# Nanobody against the ASCH domain-containing protein: a mutation walkthrough

Target, ASCH domain-containing protein from *Fusobacterium* (possibly one domain of it): MENTKVKGLLLSWKPEVSVWDYEKVYSDIQNGKKVKTIGWRTRALQEVKIGMEVFIMKLGEEPKGIIAHGHVVKGPYLENETYYVDIEFDSIQNTNNEKEIISLAELKNKFKSKTWDSQGDAVGSYIDETILPELKEMWDELVKKDK

Starting nanobody (VHH), the first template: EVQLLESGGGLVQAGDSLRLSCAASGRTSNIVAVGWFRQAPGKEREFVAAILWSGGTTYYADSVKGRFTISRDNAKNTVYLQMNSLKPEDTAIYYCAARVNRYVNPIGDASQYAYWGQGTQVTVSS

Here is the predicted structure of the unmutated complex.
Amino acid sequence: MENTKVKGLLLSWKPEVSVWDYEKVYSDIQNGKKVKTIGWRTRALQEVKIGMEVFIMKLGEEPKGIIAHGHVVKGPYLENETYYVDIEFDSIQNTNNEKEIISLAELKNKFKSKTWDSQGDAVGSYIDETILPELKEMWDELVKKDK
Amino acid sequence: EVQLLESGGGLVQAGDSLRLSCAASGRTSNIVAVGWFRQAPGKEREFVAAILWSGGTTYYADSVKGRFTISRDNAKNTVYLQMNSLKPEDTAIYYCAARVNRYVNPIGDASQYAYWGQGTQVTVSS
């Protein structure tokens, strides 16, 4: 097993303004189903490729933080002058409980080299290979604890 | 495709209420969300409210939160906009619009709405 240095993808969701059927994704994963979301906007992130790990950052009203994980299954593809990916999710947390997410405050404290809460509606950024393995470990521990 | 027909507009006084209706017909099974937008003379069109076709999640522009309520009658393929405590600045042509893509992007982005009604005038006098 080769240790390939790869980037991850951080995508944001602001429930108050952006469309995403979070409740269905949550319910399907709780029922053991593989779950796919079609057409998540990535804008100008053209280095995205199939298999890239994805984390979803919930922004907007509190609590804020990473709430879901999956991987790219299609894209990037161009639609109406911007880029999209399709994501297959494997885990998702209850967004109403800060203890079930990796909080924005924790991310900023632990991984100071990355900006986690970019201004405006930047829909995505890369998670570089120096951060990604530890972030995934934190996520896996969080998800295991809730099971 | 989808056809949308607005109704319920009119002339009212400040503080009054109105209910707008948006009747959807055609291939309505493709609808992901229905939204209301408005345009006052000399201004750009702005988002007012939207409702997801499945699950019923609602969204509101800050300028109307607490005064306007969007709802849907599943049996009639009709979306309603209840407008309470109307103000002169609510005066506009109100458009119903339908969105058929499932992309994750802002609900208030008018460019994401493929089908539009002809509009209904709401005039609020002081």

All structures and binding effects described here are computed; none come from measurements. Residues are numbered sequentially along each chain.

The site on the target combines a loop, Pro15 to Asp21, with strand residues Thr37 to Arg41, Glu79 and Tyr84. In the starting model, most of the binder's contacts come from CDR3. Its Tyr103 packs on the target's Gly39, Glu79 and Tyr84, and its Val104 sits against the target's Trp20 and Trp40. The backbones of binder residues Val104, Asn105 and Ile107 hydrogen-bond to the target's backbone. Binder Asn105 also hydrogen-bonds to the target's Tyr84 and, like binder Pro106, packs on the target's Arg41. Ile107 packs on the target's Val19. From CDR2, binder Tyr59 lies on the target's Glu16.

## 1. p.Pro106Leu

This candidate, with a single mutation in CDR3, is predicted to stabilize the complex and becomes the template. Pro106 packs on the target's Arg41; Leu106 packs on the target's Val17 instead. Nearby, binder Tyr103 also gains packing on the target's Ile38. A likely reason is that leucine offers a larger nonpolar side chain to a nonpolar partner.

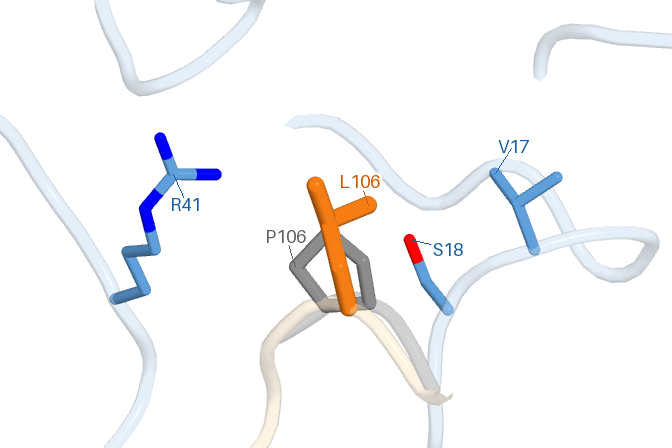
Close-up of p.Pro106Leu, with the old side chain in gray, the new one in orange and the target's Val17, Ser18 and Arg41 in blue. In every panel, a dashed line is a polar contact in that particular model; the discussion ignores those that don't recur across predictions.

## 2. p.Asn30Ser

The predicted effect of this CDR1 mutation is neutral, so the template stays. Neither Asn30 nor Ser30 has a lasting contact with the target. Exchanging one small polar side chain for another away from the interface would be expected to change little.

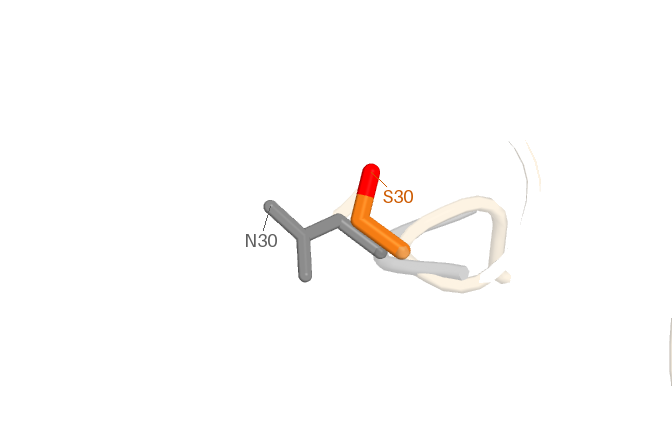
Close-up of p.Asn30Ser, where no target residue is close enough to be drawn.

## 3. p.Leu106Val

Valine at position 106 is predicted to destabilize the complex, and the template is kept. Leu106 packs on the target's Val17, whereas Val106 makes only marginal contact with the target's Val17, Ser18 and Arg41. Valine is shorter than leucine, which probably explains the weaker packing.

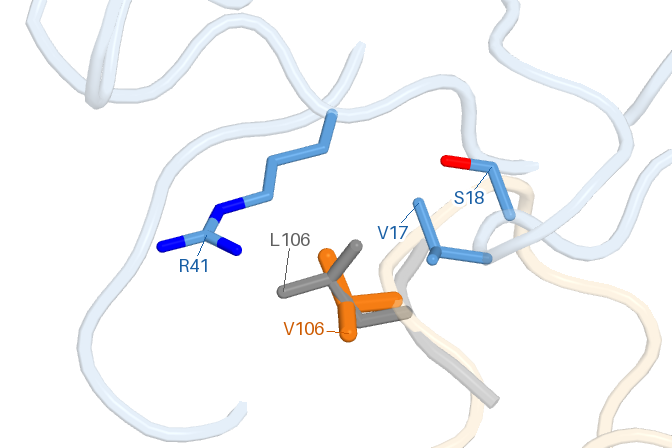
Close-up of p.Leu106Val beside the target's Val17, Ser18 and Arg41.

## 4. p.Trp53Arg

No real change in stability is predicted for this CDR2 candidate, and the template is unchanged. Trp53 has no settled contact with the target, and neither does Arg53. Although the mutation replaces a large aromatic ring with a positive charge, the model gives that charge no partner on the target.

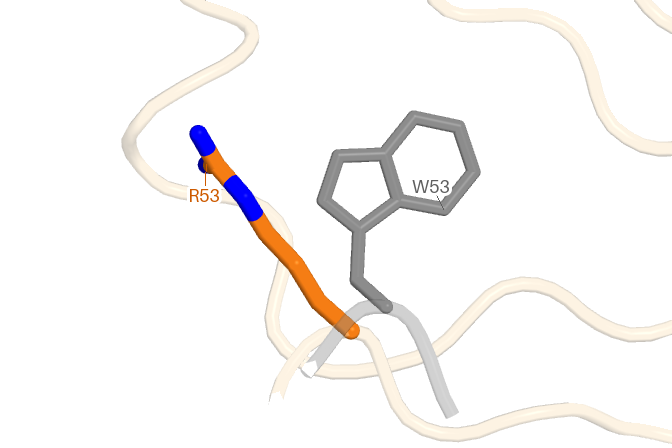
Close-up of p.Trp53Arg, where no target residue is close enough to be drawn.

## 5. p.Leu52Gly + p.Tyr59Gly + p.Arg99Leu + p.Val104Leu

Together, these mutations are predicted to destabilize the complex strongly, so the template stands. In the template, Val104 packs on the target's Trp20 and Trp40 and pairs through its backbone with the target's Gly39 and Arg41. Tyr59 packs on the target's Glu16, while Leu52 and Arg99 just graze the target's Val19. The candidate has no reliable modelled placement, so its new contacts cannot be read. Losing the Tyr59 side chain to glycine may contribute, but the four effects cannot be separated.

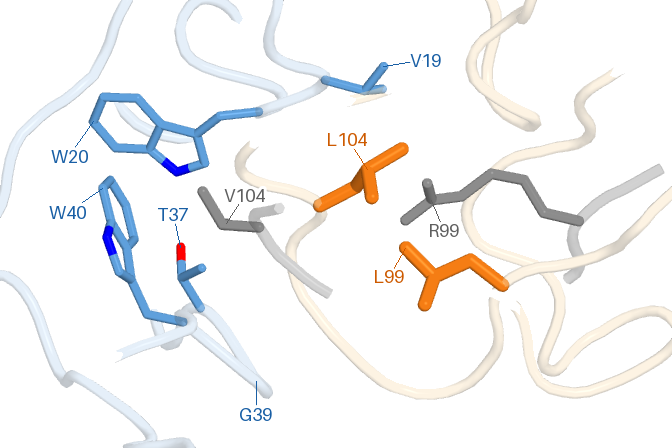
Close-up of p.Val104Leu and p.Arg99Leu near the target's Val19, Trp20, Thr37, Gly39 and Trp40.

## 6. p.Leu52Arg + p.Trp53Arg + p.Val100Leu

With this trio the complex is predicted to be stabilized, and the candidate becomes the template. Leu52 only brushes the target's Val19. Arg52 forms salt bridges with the target's Asp21 and Glu23, and its side chain hydrogen-bonds to the backbone of the target's Trp20. Residues 53 and 100 in the binder remain without steady target contacts. Elsewhere, binder Ser54 gains a hydrogen bond to the target's Asp21, and binder Tyr103 gains one to the target's Glu79. Arg52's positive charge suits the two acids, though the trio was tested only as a set.

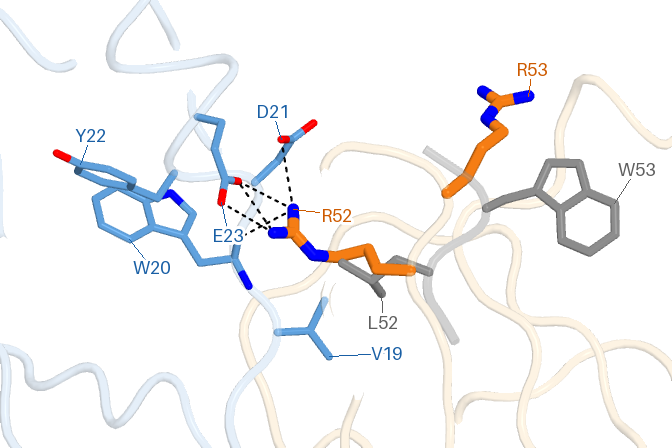
Close-up of p.Leu52Arg and p.Trp53Arg near the target's Val19, Trp20, Asp21, Tyr22 and Glu23.

## 7. p.Ile107Trp

A strong destabilization is predicted for this single CDR3 mutation, and the template remains. Ile107 packs on the target's Val17 and Val19 and hydrogen-bonds through its backbone to Val17. Trp107 keeps all of this, adds packing on the target's Ser18 and hydrogen-bonds to that residue's backbone. Binder Ser54 loses its hydrogen bond to the target's Asp21. The listed contacts do not account for so large a drop; tryptophan's much greater bulk may carry a cost they do not show.

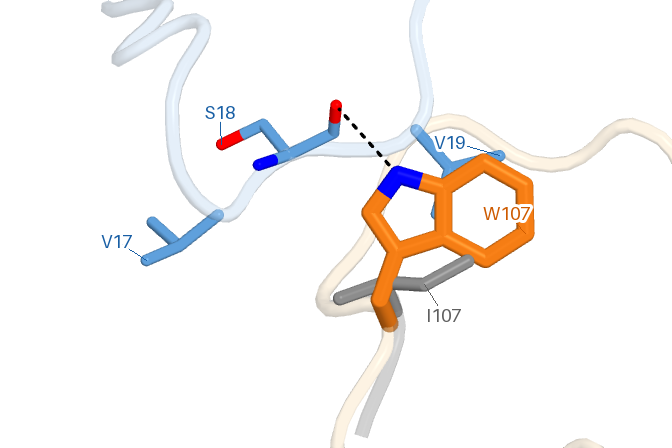
Close-up of p.Ile107Trp beside the target's Val17, Ser18 and Val19.

## 8. p.Arg52Leu + p.Tyr103Arg + p.Leu106Pro

The prediction is that these mutations destabilize the complex, leaving the template in place. Leu52 has none of Arg52's polar contacts with the target's Trp20, Asp21 and Glu23. Arg103 gains a salt bridge with the target's Glu79 but no longer packs on the target's Ile38. Pro106 makes only slight contact where Leu106 packs on the target's Val17 and Arg41, and binder Ser54 loses its hydrogen bond to Asp21. Removing the charge at position 52 is a plausible part of the loss, but the shares are unknown.

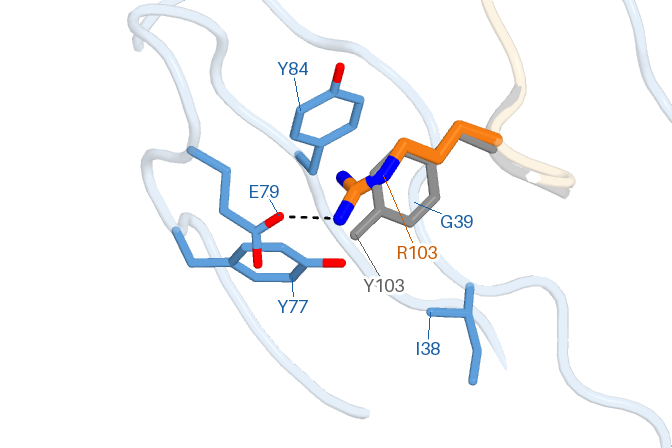
Close-up of p.Tyr103Arg near the target's Ile38, Gly39, Tyr77, Glu79 and Tyr84.

## 9. p.Asn101Ser + p.Asn105Thr + p.Ala110Glu

Predicted stability is essentially unchanged, and the template carries on. Thr105 keeps the backbone hydrogen bond with the target's Val19 and the packing on Arg41, but lacks Asn105's hydrogen bond to the target's Tyr84. Residues 101 and 110 in the binder have no steady target contact before or after. Also gone are binder Ser54's hydrogen bond to Asp21 and binder Ile107's packing on Val17. The retained backbone bond may help explain why the set is tolerated.

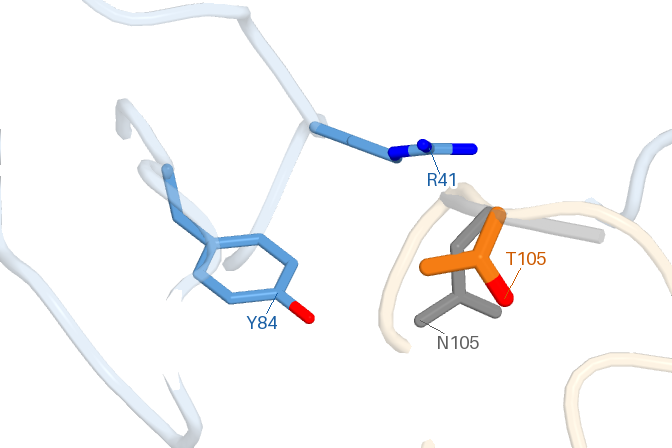
Close-up of p.Asn105Thr beside the target's Arg41 and Tyr84.

## 10. p.Tyr103Phe + p.Val104Pro + p.Asn105Thr

This combination is predicted to destabilize the complex strongly, so the template holds. Tyr103 packs on the target's Ile38, Gly39, Glu79 and Tyr84 and hydrogen-bonds to Glu79; phenylalanine lacks the hydroxyl. Val104 pairs through its backbone with the target's Gly39 and Arg41, and proline, having no backbone N–H, may disturb that pairing. The candidate's pose is too uncertain to show which contacts survive or which mutation matters most.

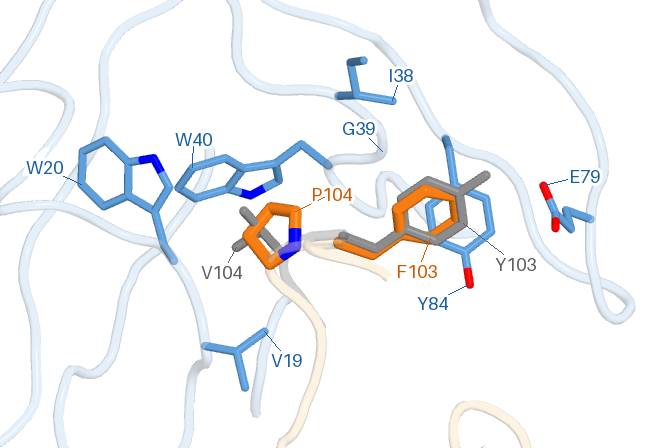
Close-up of p.Val104Pro and p.Tyr103Phe near the target's Val19, Trp20, Ile38, Gly39, Trp40, Glu79 and Tyr84.

## 11. p.Tyr59Lys + p.Arg99Asn + p.Leu106Gln + p.Ile107Val

These four mutations are together predicted to destabilize the complex by a large margin, and the template is retained. They alter a run of packing contacts on the target: Tyr59 on Glu16, Arg99 on Val19, Leu106 on Val17 and Arg41, and Ile107 on Val17 and Val19. Replacing Leu106 with polar glutamine probably suits Val17 poorly. The model cannot place this candidate confidently, so no single cause can be isolated.

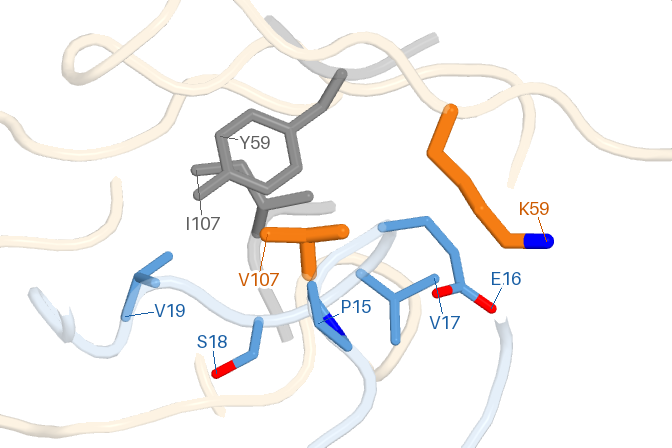
Close-up of p.Ile107Val and p.Tyr59Lys near the target's Pro15, Glu16, Val17, Ser18 and Val19.

## 12. p.Arg52His + p.Arg102Leu + p.Leu106Tyr

The complex is predicted to be destabilized by this set, and the template does not change. His52 packs on the target's Asp21 but lacks Arg52's salt bridges with Asp21 and Glu23. Leu102 barely reaches the target's Ile38, whereas Arg102 forms a salt bridge with Asp21. Tyr106 still packs on the target's Val17 but not on Arg41. Weaker charge pairing with the target's acids is a reasonable explanation, although the mutations were not tested apart.

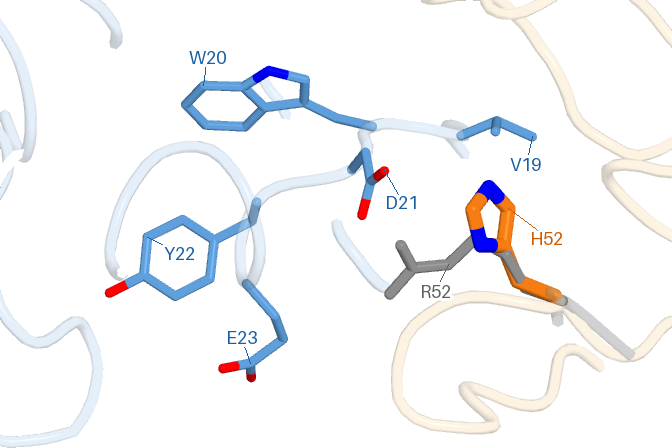
Close-up of p.Arg52His near the target's Val19, Trp20, Asp21, Tyr22 and Glu23.

## 13. p.Tyr59His + p.Tyr103His + p.Val104Pro + p.Asn105Tyr

Strong destabilization is the prediction here, and the template is kept. The mutations replace Tyr59, which packs on the target's Glu16, and three neighbors in CDR3. Those three supply packing on the target's strands and backbone hydrogen bonds to its Val19, Gly39 and Arg41. Proline at 104 again may interfere with backbone pairing. Without a dependable pose for the candidate, the individual contributions stay unresolved.

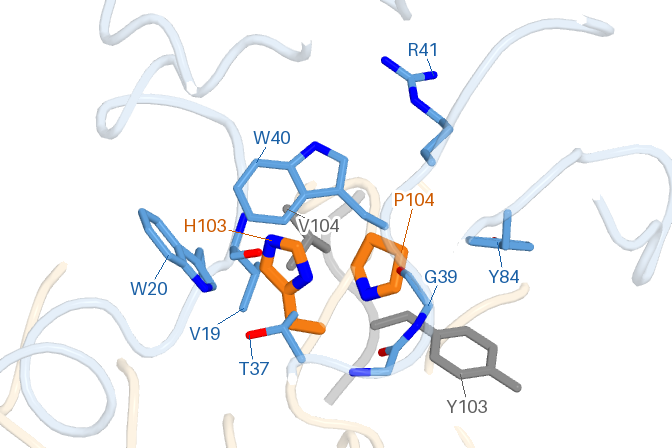
Close-up of p.Tyr103His and p.Val104Pro, with the variant laid onto the earlier design's pose, near the target's Val19, Trp20, Thr37, Ile38, Gly39, Trp40, Arg41 and Tyr84.

## 14. p.Ile107Leu

On its own, this mutation is predicted to destabilize the complex strongly; the template stays. Leu107 keeps the backbone hydrogen bond with the target's Val17 and the packing on Val19, but loses the packing on Val17's side. Farther away, binder Arg52 loses its salt bridges with the target's Asp21 and Glu23, and binder Tyr103 its hydrogen bond to Glu79. Leucine is as nonpolar as isoleucine but differently branched, so side-chain shape may matter here.

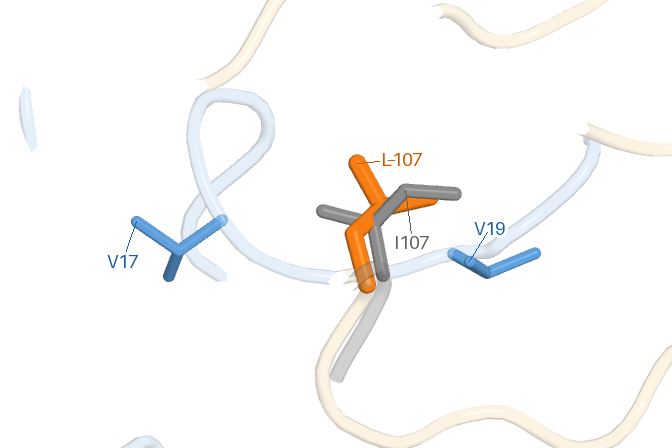
Close-up of p.Ile107Leu beside the target's Val17 and Val19.

## 15. p.Tyr59Phe + p.Arg102Leu + p.Tyr103Met + p.Asn105Gly

This candidate is predicted to destabilize the complex strongly, and the template persists. Phe59 still packs on the target's Glu16 and adds Val17. Leu102 loses Arg102's salt bridge with the target's Asp21. Met103 keeps packing on the target's Gly39 and Tyr84 but not on Ile38 or Glu79, and loses the hydrogen bond to Glu79. Gly105 retains only the backbone bond to Val19, and binder Ser54 loses its bond to Asp21. Fewer polar and charged contacts may explain the result, with no way to divide the blame.

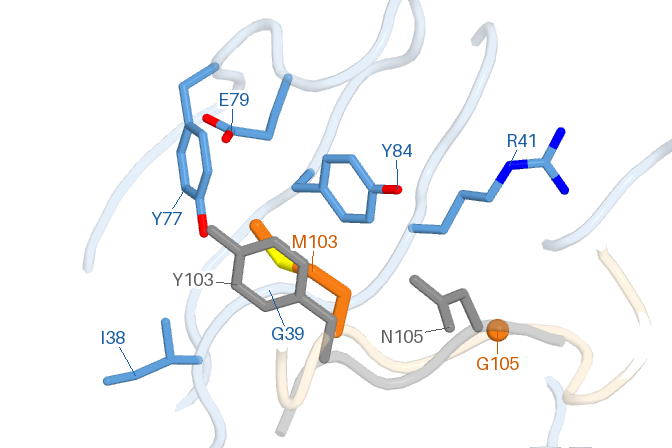
Close-up of p.Tyr103Met and p.Asn105Gly near the target's Ile38, Gly39, Arg41, Tyr77, Glu79 and Tyr84.

## 16. p.Tyr59Asn

This lone CDR2 mutation is predicted to destabilize the complex strongly, so the template remains. Tyr59 packs on the target's Glu16; the Asn59 side chain instead hydrogen-bonds to the backbone of Glu16. Binder Arg52 also loses its salt bridges with the target's Asp21 and Glu23. Asparagine is smaller and not aromatic, so the new hydrogen bond probably does not make up for the lost packing.

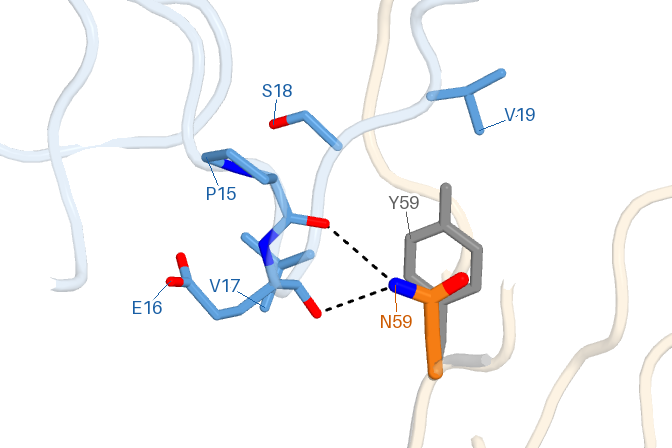
Close-up of p.Tyr59Asn near the target's Pro15, Glu16, Val17, Ser18 and Val19.

## 17. p.Arg52Lys + p.Thr57Ser + p.Tyr59Arg + p.Arg99Gly

Here too the complex is predicted to be strongly destabilized, and the template is not replaced. Lysine preserves the positive charge at 52, and Arg59 places another near the target's Glu16. Against this, Tyr59's aromatic packing on Glu16 and Arg99's packing on the target's Val19 are at stake; Thr57 scarcely contacts the target's Glu23. Glycine has no side chain to replace Arg99's packing, which may contribute, but the candidate's uncertain pose leaves the cause open.

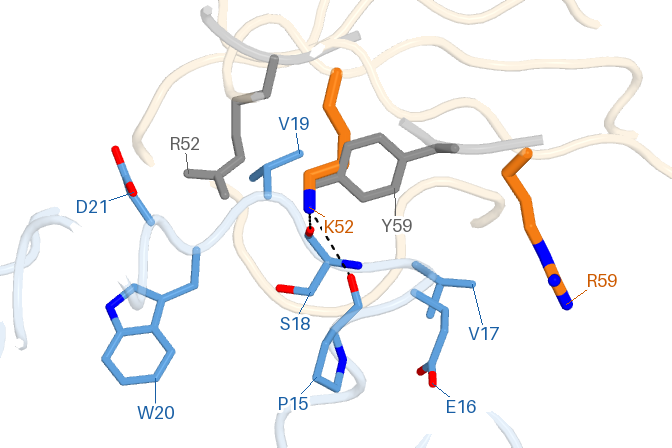
Close-up of p.Arg52Lys and p.Tyr59Arg near the target's Pro15, Glu16, Val17, Ser18, Val19, Trp20 and Asp21.

## 18. p.Val32Tyr + p.Val34Ile + p.Gly55Ser + p.Asn105Thr

As a set, these mutations are predicted to stabilize the complex, and the candidate becomes the template. Val32 has no steady target contact, while Tyr32 packs on the target's Val19 and Asp21 and hydrogen-bonds to Asp21. Thr105 keeps the backbone bond to Val19 and packs on the target's Arg41 and Tyr84, in place of Asn105's hydrogen bond to Tyr84. Positions 34 and 55 stay out of steady contact, and binder Ser54 loses its bond to Asp21. Tyrosine's ring and hydroxyl offer a likely reason, but Tyr32 was not tested alone.

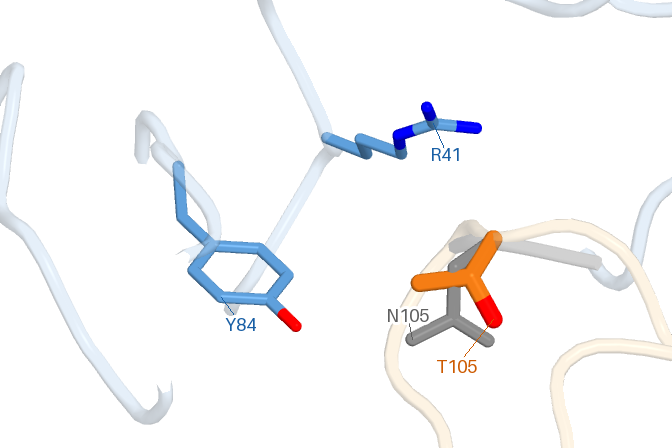
Close-up of p.Asn105Thr beside the target's Arg41 and Tyr84.

## The overall best

The template after candidate 18 is the best design, and its complex is predicted to be far more stable than the starting one. It carries p.Val32Tyr + p.Val34Ile + p.Leu52Arg + p.Trp53Arg + p.Gly55Ser + p.Val100Leu + p.Asn105Thr + p.Pro106Leu.

Final nanobody: EVQLLESGGGLVQAGDSLRLSCAASGRTSNIYAIGWFRQAPGKEREFVAAIRRSSGTTYYADSVKGRFTISRDNAKNTVYLQMNSLKPEDTAIYYCAARLNRYVTLIGDASQYAYWGQGTQVTVSS

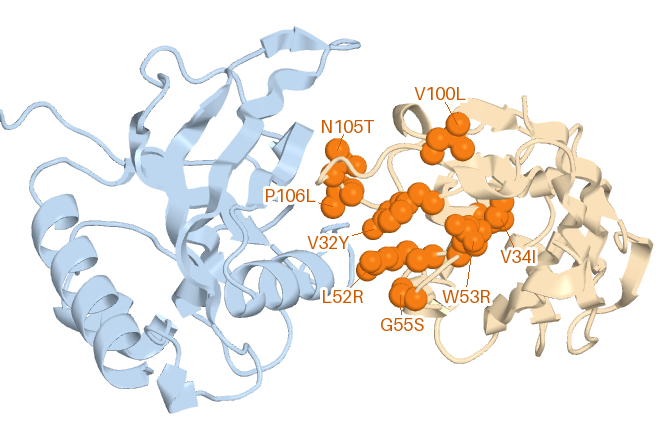
The whole final complex, with the target in pale blue, the binder in pale orange and the side chains that differ from the start as orange spheres.

## What this target wants from a binder

The predictions favor a CDR3 that pairs with the target's backbone and fills its nonpolar patches. Ile107 is the clearest case: leucine or tryptophan alone is strongly unfavorable, and valine appears only in a failed combination. At 106, leucine is preferred to proline or valine in single changes. Val104 packs between the target's tryptophans; leucine and proline there occur only in losing sets, so caution is sensible, not proof. Position 105 accepts asparagine or threonine in the sets tried.

Tyrosine is favored at 59, where asparagine alone is strongly unfavorable. It also looks best at 103, where it combines packing with a hydrogen bond to the target's Glu79, though every replacement there came with other mutations.

The target's Asp21 and Glu23 call for positive charge. Arg52 and Arg102 supply it, and sets that remove either are predicted to do worse. Lysine at 52 also sits in a losing set, so charge alone may not suffice. Tyr32 is a promising addition near Asp21, with its own share untested.

Binder positions 30 and 53 lie off the interface and tolerate the single changes tried. The predictions advise against disturbing Ile107 or Tyr59, shortening Leu106, or giving up the arginines that face the target's acids.